# A nanobody against a DUF2200 protein, side chain by side chain

Our starting design is a 113-residue nanobody that rests its three CDR loops and part of its framework against helices and loops of its target, the DUF2200 domain-containing protein from Porcincola intestinalis. Nothing here is measured in an experiment: the structures are computed, and every binding outcome is a computational prediction.

The target: MARQSIFDMRVSKIYPLLLQKVERKGRSKEELDATIEWLTGYDMKQVDQDMTYGDFFSHAPAMNPRAELIKGKVCGVQVETIEDPIMQKIRWLDKLVDELSKGKPLDKVLR

The starting nanobody: QVQLQESGGGLVQAGGSLRLSCAASGNIVSNSLMGWYRQAPGKEREFVAAITSSDSTVYADSVKGRFTISRDNAKNTVYLQMNSLKPEDTAVYYCASLTYDYWGQGTQVTVSS

The two are predicted to dock like this:
Amino acid sequence: MARQSIFDMRVSKIYPLLLQKVERKGRSKEELDATIEWLTGYDMKQVDQDMTYGDFFSHAPAMNPRAELIKGKVCGVQVETIEDPIMQKIRWLDKLVDELSKGKPLDKVLR
Amino acid sequence: QVQLQESGGGLVQAGGSLRLSCAASGNIVSNSLMGWYRQAPGKEREFVAAITSSDSTVYADSVKGRFTISRDNAKNTVYLQMNSLKPEDTAVYYCASLTYDYWGQGTQVTVSS
Repeated sequence: MARQSIFDMRVSKIYPLLLQKVERKGRSKEELDATIEWLTGYDMKQVDQDMTYGDFFSHAPAMNPRAELIKGKVCGVQVETIEDPIMQKIRWLDKLVDELSKGKPLDKVLR
Repeated sequence: QVQLQESGGGLVQAGGSLRLSCAASGNIVSNSLMGWYRQAPGKEREFVAAITSSDSTVYADSVKGRFTISRDNAKNTVYLQMNSLKPEDTAVYYCASLTYDYWGQGTQVTVSS
């Protein structure tokens, strides 16, 4: 059985997992959605969630230029060292979600 | 080049209200994360409120329940309604399109005791 890459997973599968992560720690859907729009320009209420996750980042309306200020480890990887541009964008969002989940104030999460 | 222009600041007594406006020179308010930040003398700029392109709102804890962010897409304008003002709210208030990193020049709000 070939391993399914995160690029091929649907937004509709991944977004609820991100939401669960932040909500378990008392953060809101509104904070997650603001964080996603900050990073990507997407309005999650209007996005086609049948997109693959790879296409989601590849076709982002407006990747924030301040995303390059996102540093540090998530999922065992220093995000600033990631060479694949799409994987780096995925890990940028993972890092911001991790920060929300750990109680970081929104003004420090949005760089 | 889009420009953001804040207005509505001024001097107000504690407990009073002000409404700030932020007009954009381009059609940007409907399609970006818009926000208000503030900076008091000698302090770092701090987040106040943001509104998503789908009208979801988030607030700093220090203003929750007292401030309301809103927008009027037809006027390409974002608002900050500030009620129950305290001297601690004294600052220069900045409007921003956070998605595109555009910032206004700021408007002074002074709350006297």

Numbering runs sequentially along each chain and follows no antibody scheme. CDR1 lies on the target's Glu37 and Trp38, CDR2 spreads from its Glu30 to its Lys45, and CDR3 reaches its Ala62, Asn64 and Arg66. From the binder's framework, Phe47 leans on target Leu106 and Asp107.

Each candidate is made from the best design so far, which we'll call the template. Mutations are always in the binder.

## The loops around target Glu37 and Lys45

We begin with p.Ser54Lys and p.Thr99Val. In CDR2, Ser54 hydrogen-bonds to target Asp43 and rests against Lys45, while Thr99 in CDR3 only grazes the target. From what the model says, the pair likely diminishes binding. No reliable pose emerges, and without one we can only infer an explanation from the template. A lysine beside target Lys45 may be repelled.

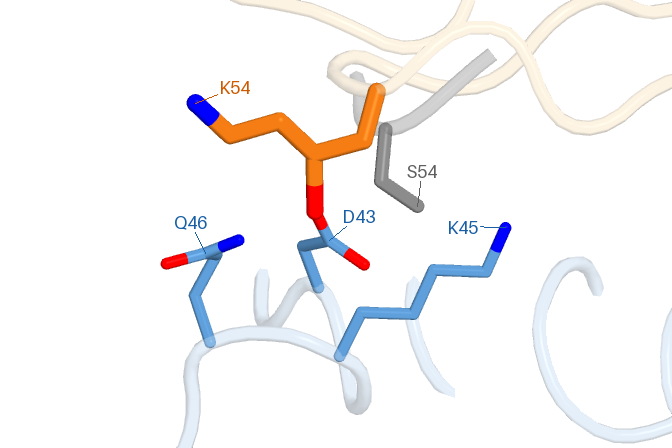
The p.Ser54Lys site, with the old side chain in gray, the new one in orange, and target Asp43, Lys45 and Gln46 in blue. Dashes in these pictures mark polar contacts in a single prediction; the text follows the consensus of the predictions, so the two can differ.

Next come p.Leu33Asn and p.Ser56Tyr. Leu33 in CDR1 lies against target Glu37 and Trp38, and Ser56 in CDR2 touches target Glu30 and hydrogen-bonds to Lys45. So here's the deal with this variant: it is predicted to bind worse. A polar amide is probably a poor substitute for leucine against a tryptophan ring, though the tyrosine could also matter.

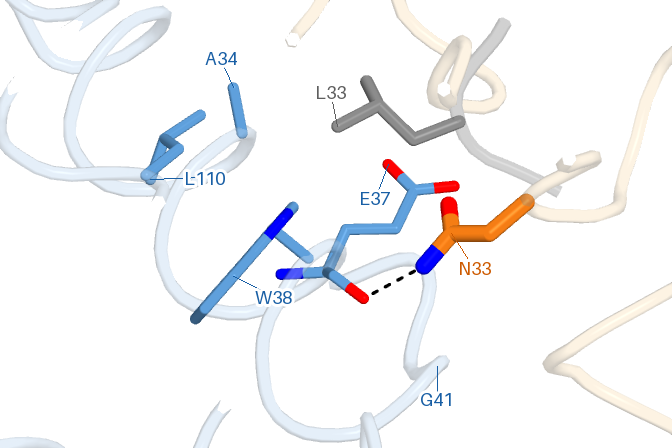
The p.Leu33Asn site with target Ala34, Glu37 and Trp38.

Now take p.Ser53Tyr with p.Tyr100Val. Ser53 in CDR2 hydrogen-bonds to target Glu37 through both backbone and side chain, and Tyr100 in CDR3 covers target Ala62. This candidate should, by prediction, bind less tightly than the template. Tyrosine's hydroxyl may sit too far out to replace serine's, and valine may fall short of that alanine.

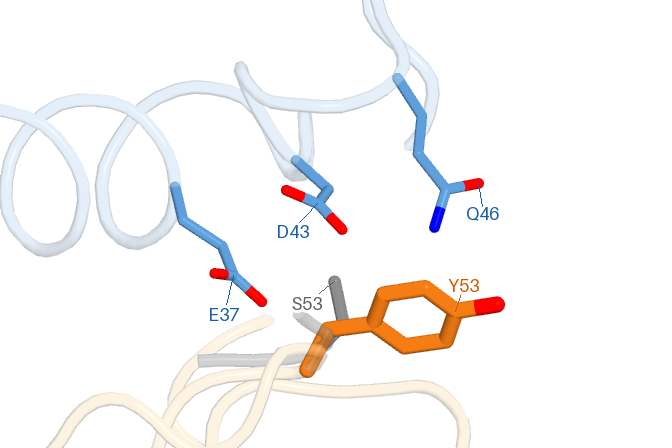
The p.Ser53Tyr site with target Glu37, Asp43 and Gln46.

What about p.Ser32Tyr and p.Ser54Tyr? Ser32 in CDR1 just brushes target Glu37, and Ser54 has its bond to target Asp43. With these tyrosines, the modelled binder holds the target less firmly. That bond may be lost, or either ring may be hard to accommodate.

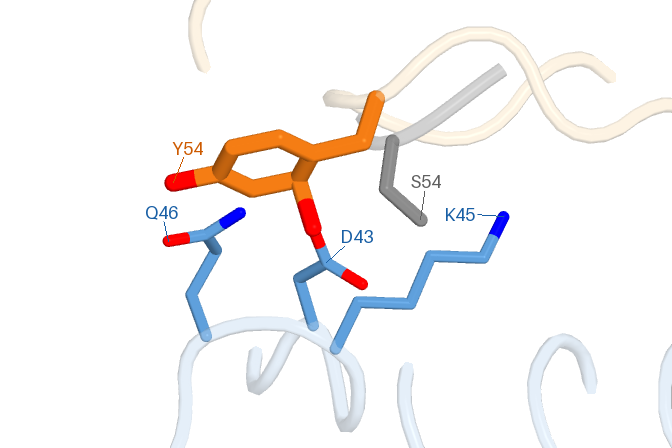
The p.Ser54Tyr site with target Asp43, Lys45 and Gln46.

Within CDR2, we try p.Ser53Glu and p.Val58Ile. Ser53 bonds to target Glu37, and Val58 nestles among target Glu30, Glu31 and Leu106. The model suggests that these mutations likely weaken binding. Setting one glutamate against another is the natural suspect, although isoleucine's extra carbon isn't tested separately.

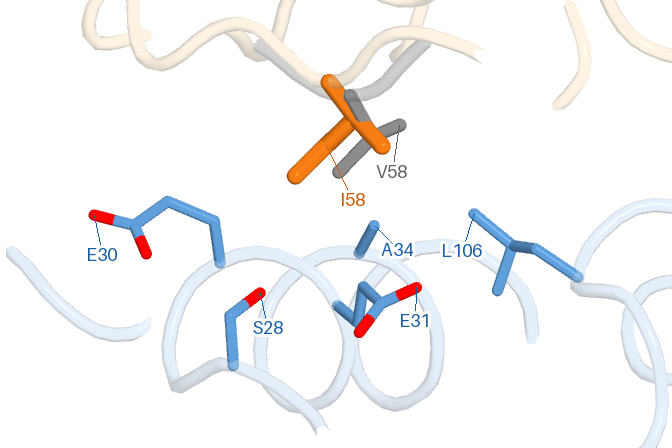
The p.Val58Ile site with target Glu30, Glu31, Ala34 and Leu106.

Now consider p.Leu33Pro and p.Ser54His, replacing the leucine on target Trp38 and the serine bonded to target Asp43. The deal here is that computed binding gets worse. Proline restricts the backbone and removes its amide hydrogen, so it may distort CDR1, and histidine may not reproduce serine's bond.

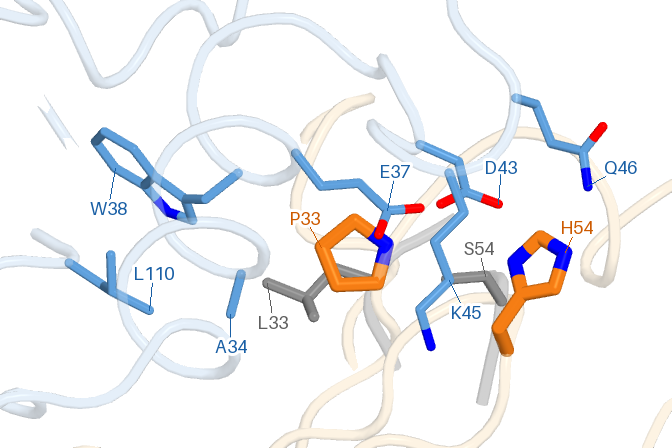
The p.Leu33Pro and p.Ser54His sites with target Glu37, Trp38, Asp43 and Lys45.

We see p.Leu33Pro again, this time with p.Thr99Ser. Leu33 contacts target Glu37 and Trp38, whereas Thr99 only skims target Glu37, Gly41, Ala62 and Asn64. This variant is expected to bind less tightly than the template. Proline losing with different partners makes it the likelier cause, without proving it.

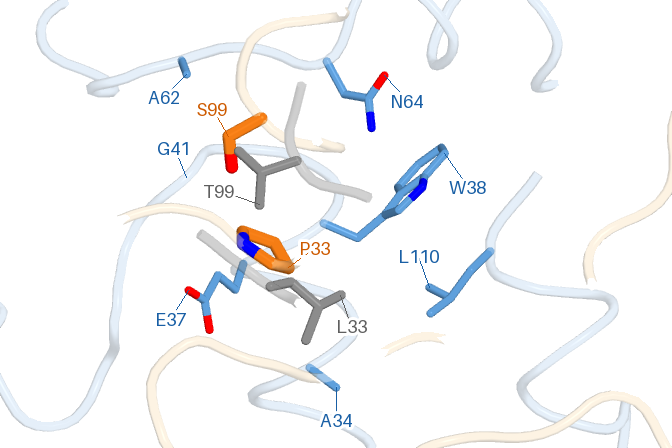
The p.Leu33Pro and p.Thr99Ser sites with target Glu37, Trp38, Ala62 and Asn64.

## The patch at target Glu30, Glu31 and Leu106

Our next candidate carries p.Ser54Asp and p.Val58Asn. Ser54 partners target Asp43, and Val58 meets target Leu106 and the glutamates nearby. With this pair, the binder's predicted hold is less firm. Aspartate may repel target Asp43, and asparagine brings a polar group to a contact that valine makes with hydrocarbon alone.

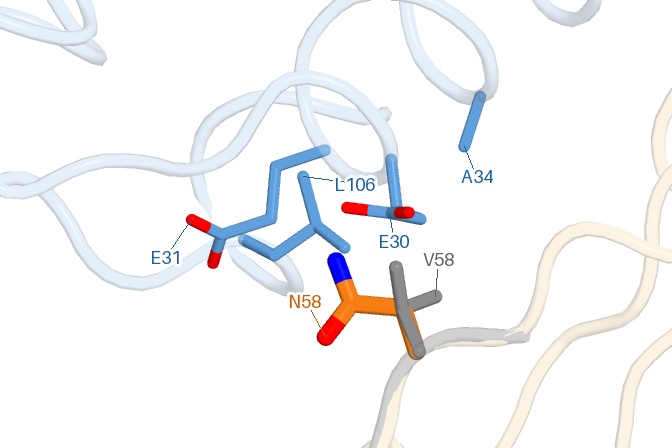
The p.Val58Asn site, laid onto the template's pose, with target Glu30, Glu31, Ala34 and Leu106.

Then we have p.Ser53Arg and p.Val58Ala, changing the serine bonded to target Glu37 and the valine against target Leu106. Going by the model, the combination likely diminishes binding. Arginine could in principle pair with a glutamate, while alanine offers less packing surface than valine, so the loss may come from position 58.

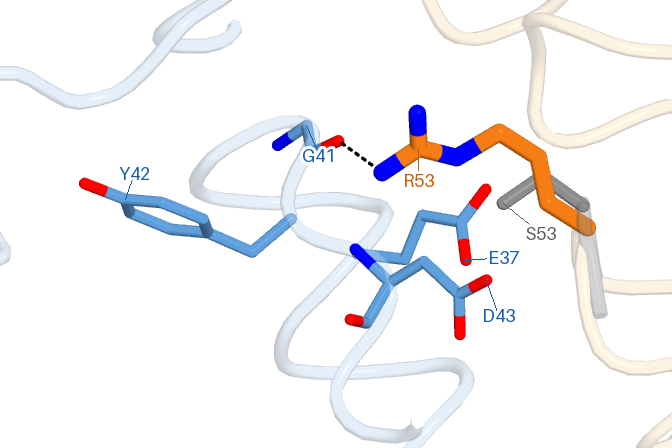
The p.Ser53Arg site with target Glu37, Gly41, Tyr42 and Asp43.

Try p.Ser54Gly with p.Val58Thr, again at the contacts with target Asp43 and Leu106. Here's the deal with this one: the prediction is poorer binding. Glycine has no hydroxyl to offer, and threonine keeps valine's shape but swaps a methyl for a hydroxyl. Either change could be costly.

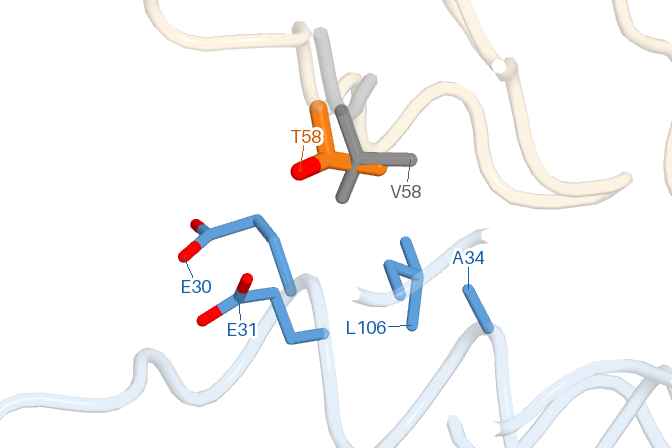
The p.Val58Thr site with target Glu30, Glu31, Ala34 and Leu106.

Now we take p.Leu33Tyr and p.Val58Met, where the template's side chains rest on target Trp38 and Leu106 respectively. We expect this candidate to bind less tightly than the template. Both replacements are larger, and a rigid ring at 33 or a longer chain at 58 may crowd the target's helices.

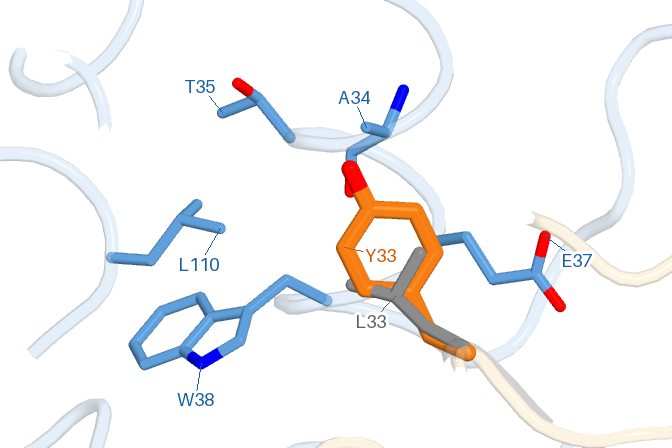
The p.Leu33Tyr site, laid onto the template's pose, with target Ala34, Glu37, Trp38 and Leu110.

## From target Asn64 to the helix carrying Trp38

Next are p.Asp55Gly and p.Leu98Ile. Asp55 in CDR2 has no lasting contact with the target, and Leu98 in CDR3 hydrogen-bonds through its backbone to target Asn64. With these mutations, the binder is predicted to hold the target far more firmly, and this candidate becomes the template.

Ile98 now lies against target Trp38, while Gly55 still makes no steady contact. The framework joins in: binder Tyr37 hydrogen-bonds to target Trp38 and the backbone of Arg111, and binder Phe47 reaches target Leu110. Meanwhile, binder Ser54 loses its hold on target Asp43 and Lys45, and binder Ser56 leaves target Glu30.

The nanobody seems to settle differently. Isoleucine, branched closer to the backbone, may fit the tryptophan better, and glycine may relax CDR2 or help by removing a negative charge near an acidic surface. We can't divide the credit.

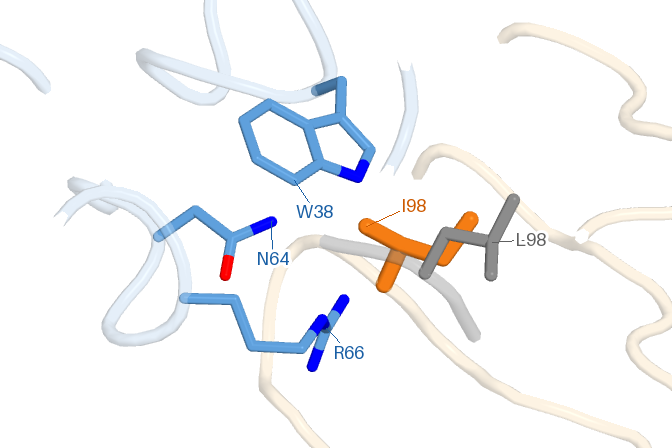
The p.Leu98Ile site with target Trp38, Asn64 and Arg66.

On this template we try p.Thr52Pro and p.Ser54Ile. Thr52 in CDR2 sits against target Ala34, and Ser54 now only brushes target Asp43 and Lys45. From what the model says, binding likely drops sharply. Proline might bend the backbone beside the bonds to target Glu37, and isoleucine puts a greasy group near charged residues.

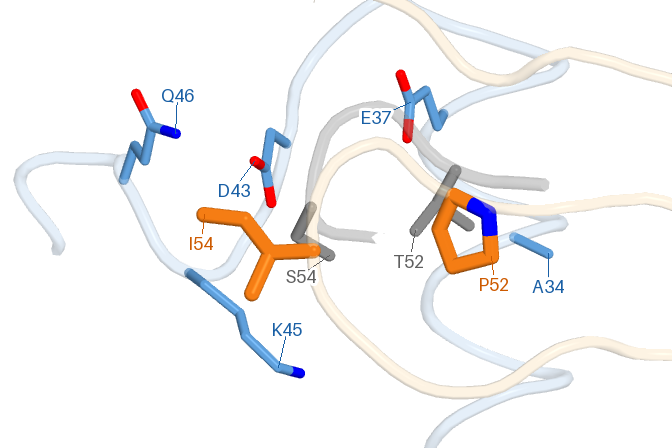
The p.Thr52Pro and p.Ser54Ile sites with target Ala34, Glu37, Asp43 and Lys45.

Consider p.Leu33Gly with p.Ser54Leu. Leu33 still covers target Glu37 and Trp38, and Ser54 hovers by target Asp43 and Lys45. So here's the deal: predicted binding is far worse. Removing the side chain at 33 probably leaves a gap over the helix, and leucine may be a poor match for the charges near 54.

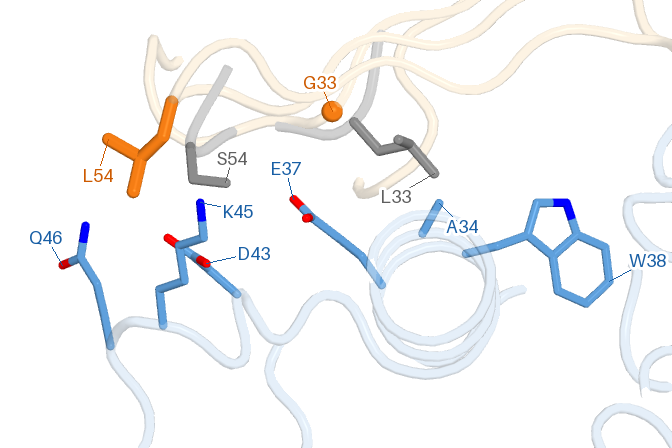
The p.Leu33Gly and p.Ser54Leu sites, laid onto the template's pose, with target Glu37, Trp38, Asp43 and Lys45.

Now come p.Ser53Asn and p.Ile98Leu. Ser53 bonds to target Glu37, and Ile98 touches target Trp38. This variant should, in the model, bind far less tightly than the template. It keeps Gly55 while restoring the original leucine, which hints that isoleucine's shape matters, but asparagine could also upset the bonds to the glutamate.

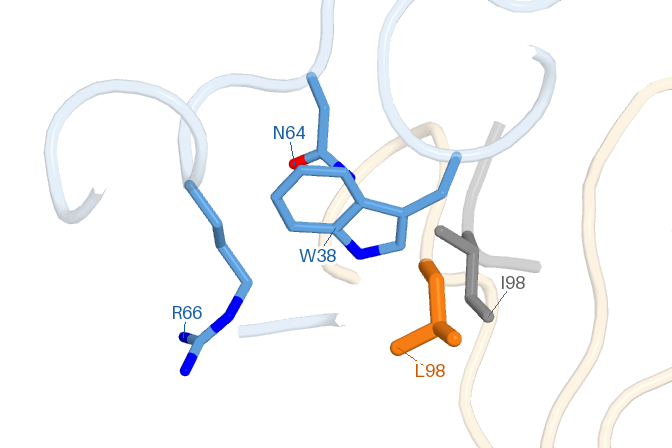
The p.Ile98Leu site with target Trp38, Asn64 and Arg66.

Take p.Leu33Met with p.Ser53Arg. Leu33 rests on target Glu37 and Trp38, and Ser53 hydrogen-bonds to that same glutamate. With this pair, the modelled binder holds the target more firmly, and we keep both mutations.

Met33 retains leucine's contacts and adds target Ala34. Arg53 keeps the backbone bond to target Glu37, forms a salt bridge with it, and hydrogen-bonds to the backbone of target Gly41. Binder Thr52 now touches that glutamate too. A flexible hydrophobic chain and a complementary charge plausibly both suit this helix, though neither is isolated. Remember that the same arginine lost alongside p.Val58Ala on the earlier template, so context matters.

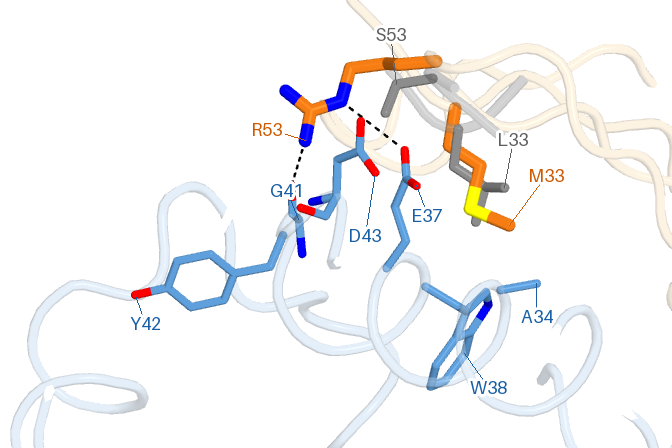
The p.Leu33Met and p.Ser53Arg sites with target Ala34, Glu37, Trp38 and Gly41.

## The whole interface

The best design carries p.Leu33Met, p.Ser53Arg, p.Asp55Gly and p.Leu98Ile. It is predicted to bind far better than the starting nanobody, and its interface is modelled with confidence.

Its sequence: QVQLQESGGGLVQAGGSLRLSCAASGNIVSNSMMGWYRQAPGKEREFVAAITRSGSTVYADSVKGRFTISRDNAKNTVYLQMNSLKPEDTAVYYCASITYDYWGQGTQVTVSS

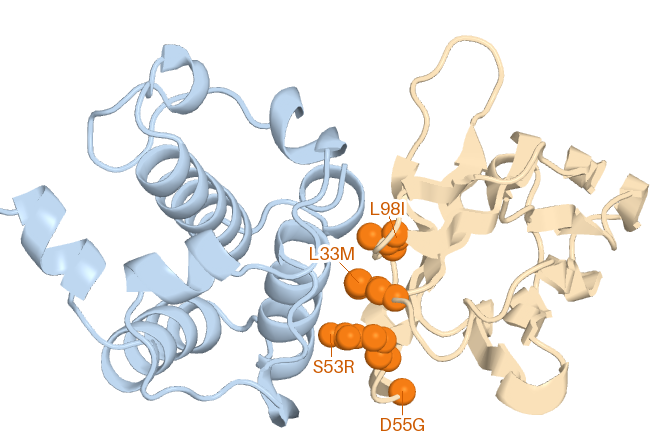
The whole complex, with the target in pale blue, the binder in pale orange, and side chains that differ from the start as orange spheres.

So what does this target want? The predictions favor a binder built around target Glu37 and Trp38. For the glutamate, that means a backbone hydrogen bond and a long, positive side chain at binder position 53, with threonine alongside at 52. For the tryptophan, it means flexible, hydrophobic methionine at 33, isoleucine at 98, and a hydrogen bond from framework Tyr37. Binder Phe47 and Val58 supply hydrophobic contact around target Leu106, and glycine at 55 accompanies this arrangement without steadily touching the target.

The predictions disfavor candidates with proline, glycine, asparagine or tyrosine at 33, proline at 52, or glutamate, tyrosine or asparagine at 53. Every candidate that replaces Ser54 or Val58 also loses. Because the mutations come in pairs and no discarded candidate has a reliable pose, these warnings are inferences, but the favored course is to keep that small serine and compact valine while fitting shape and charge to the target's helix.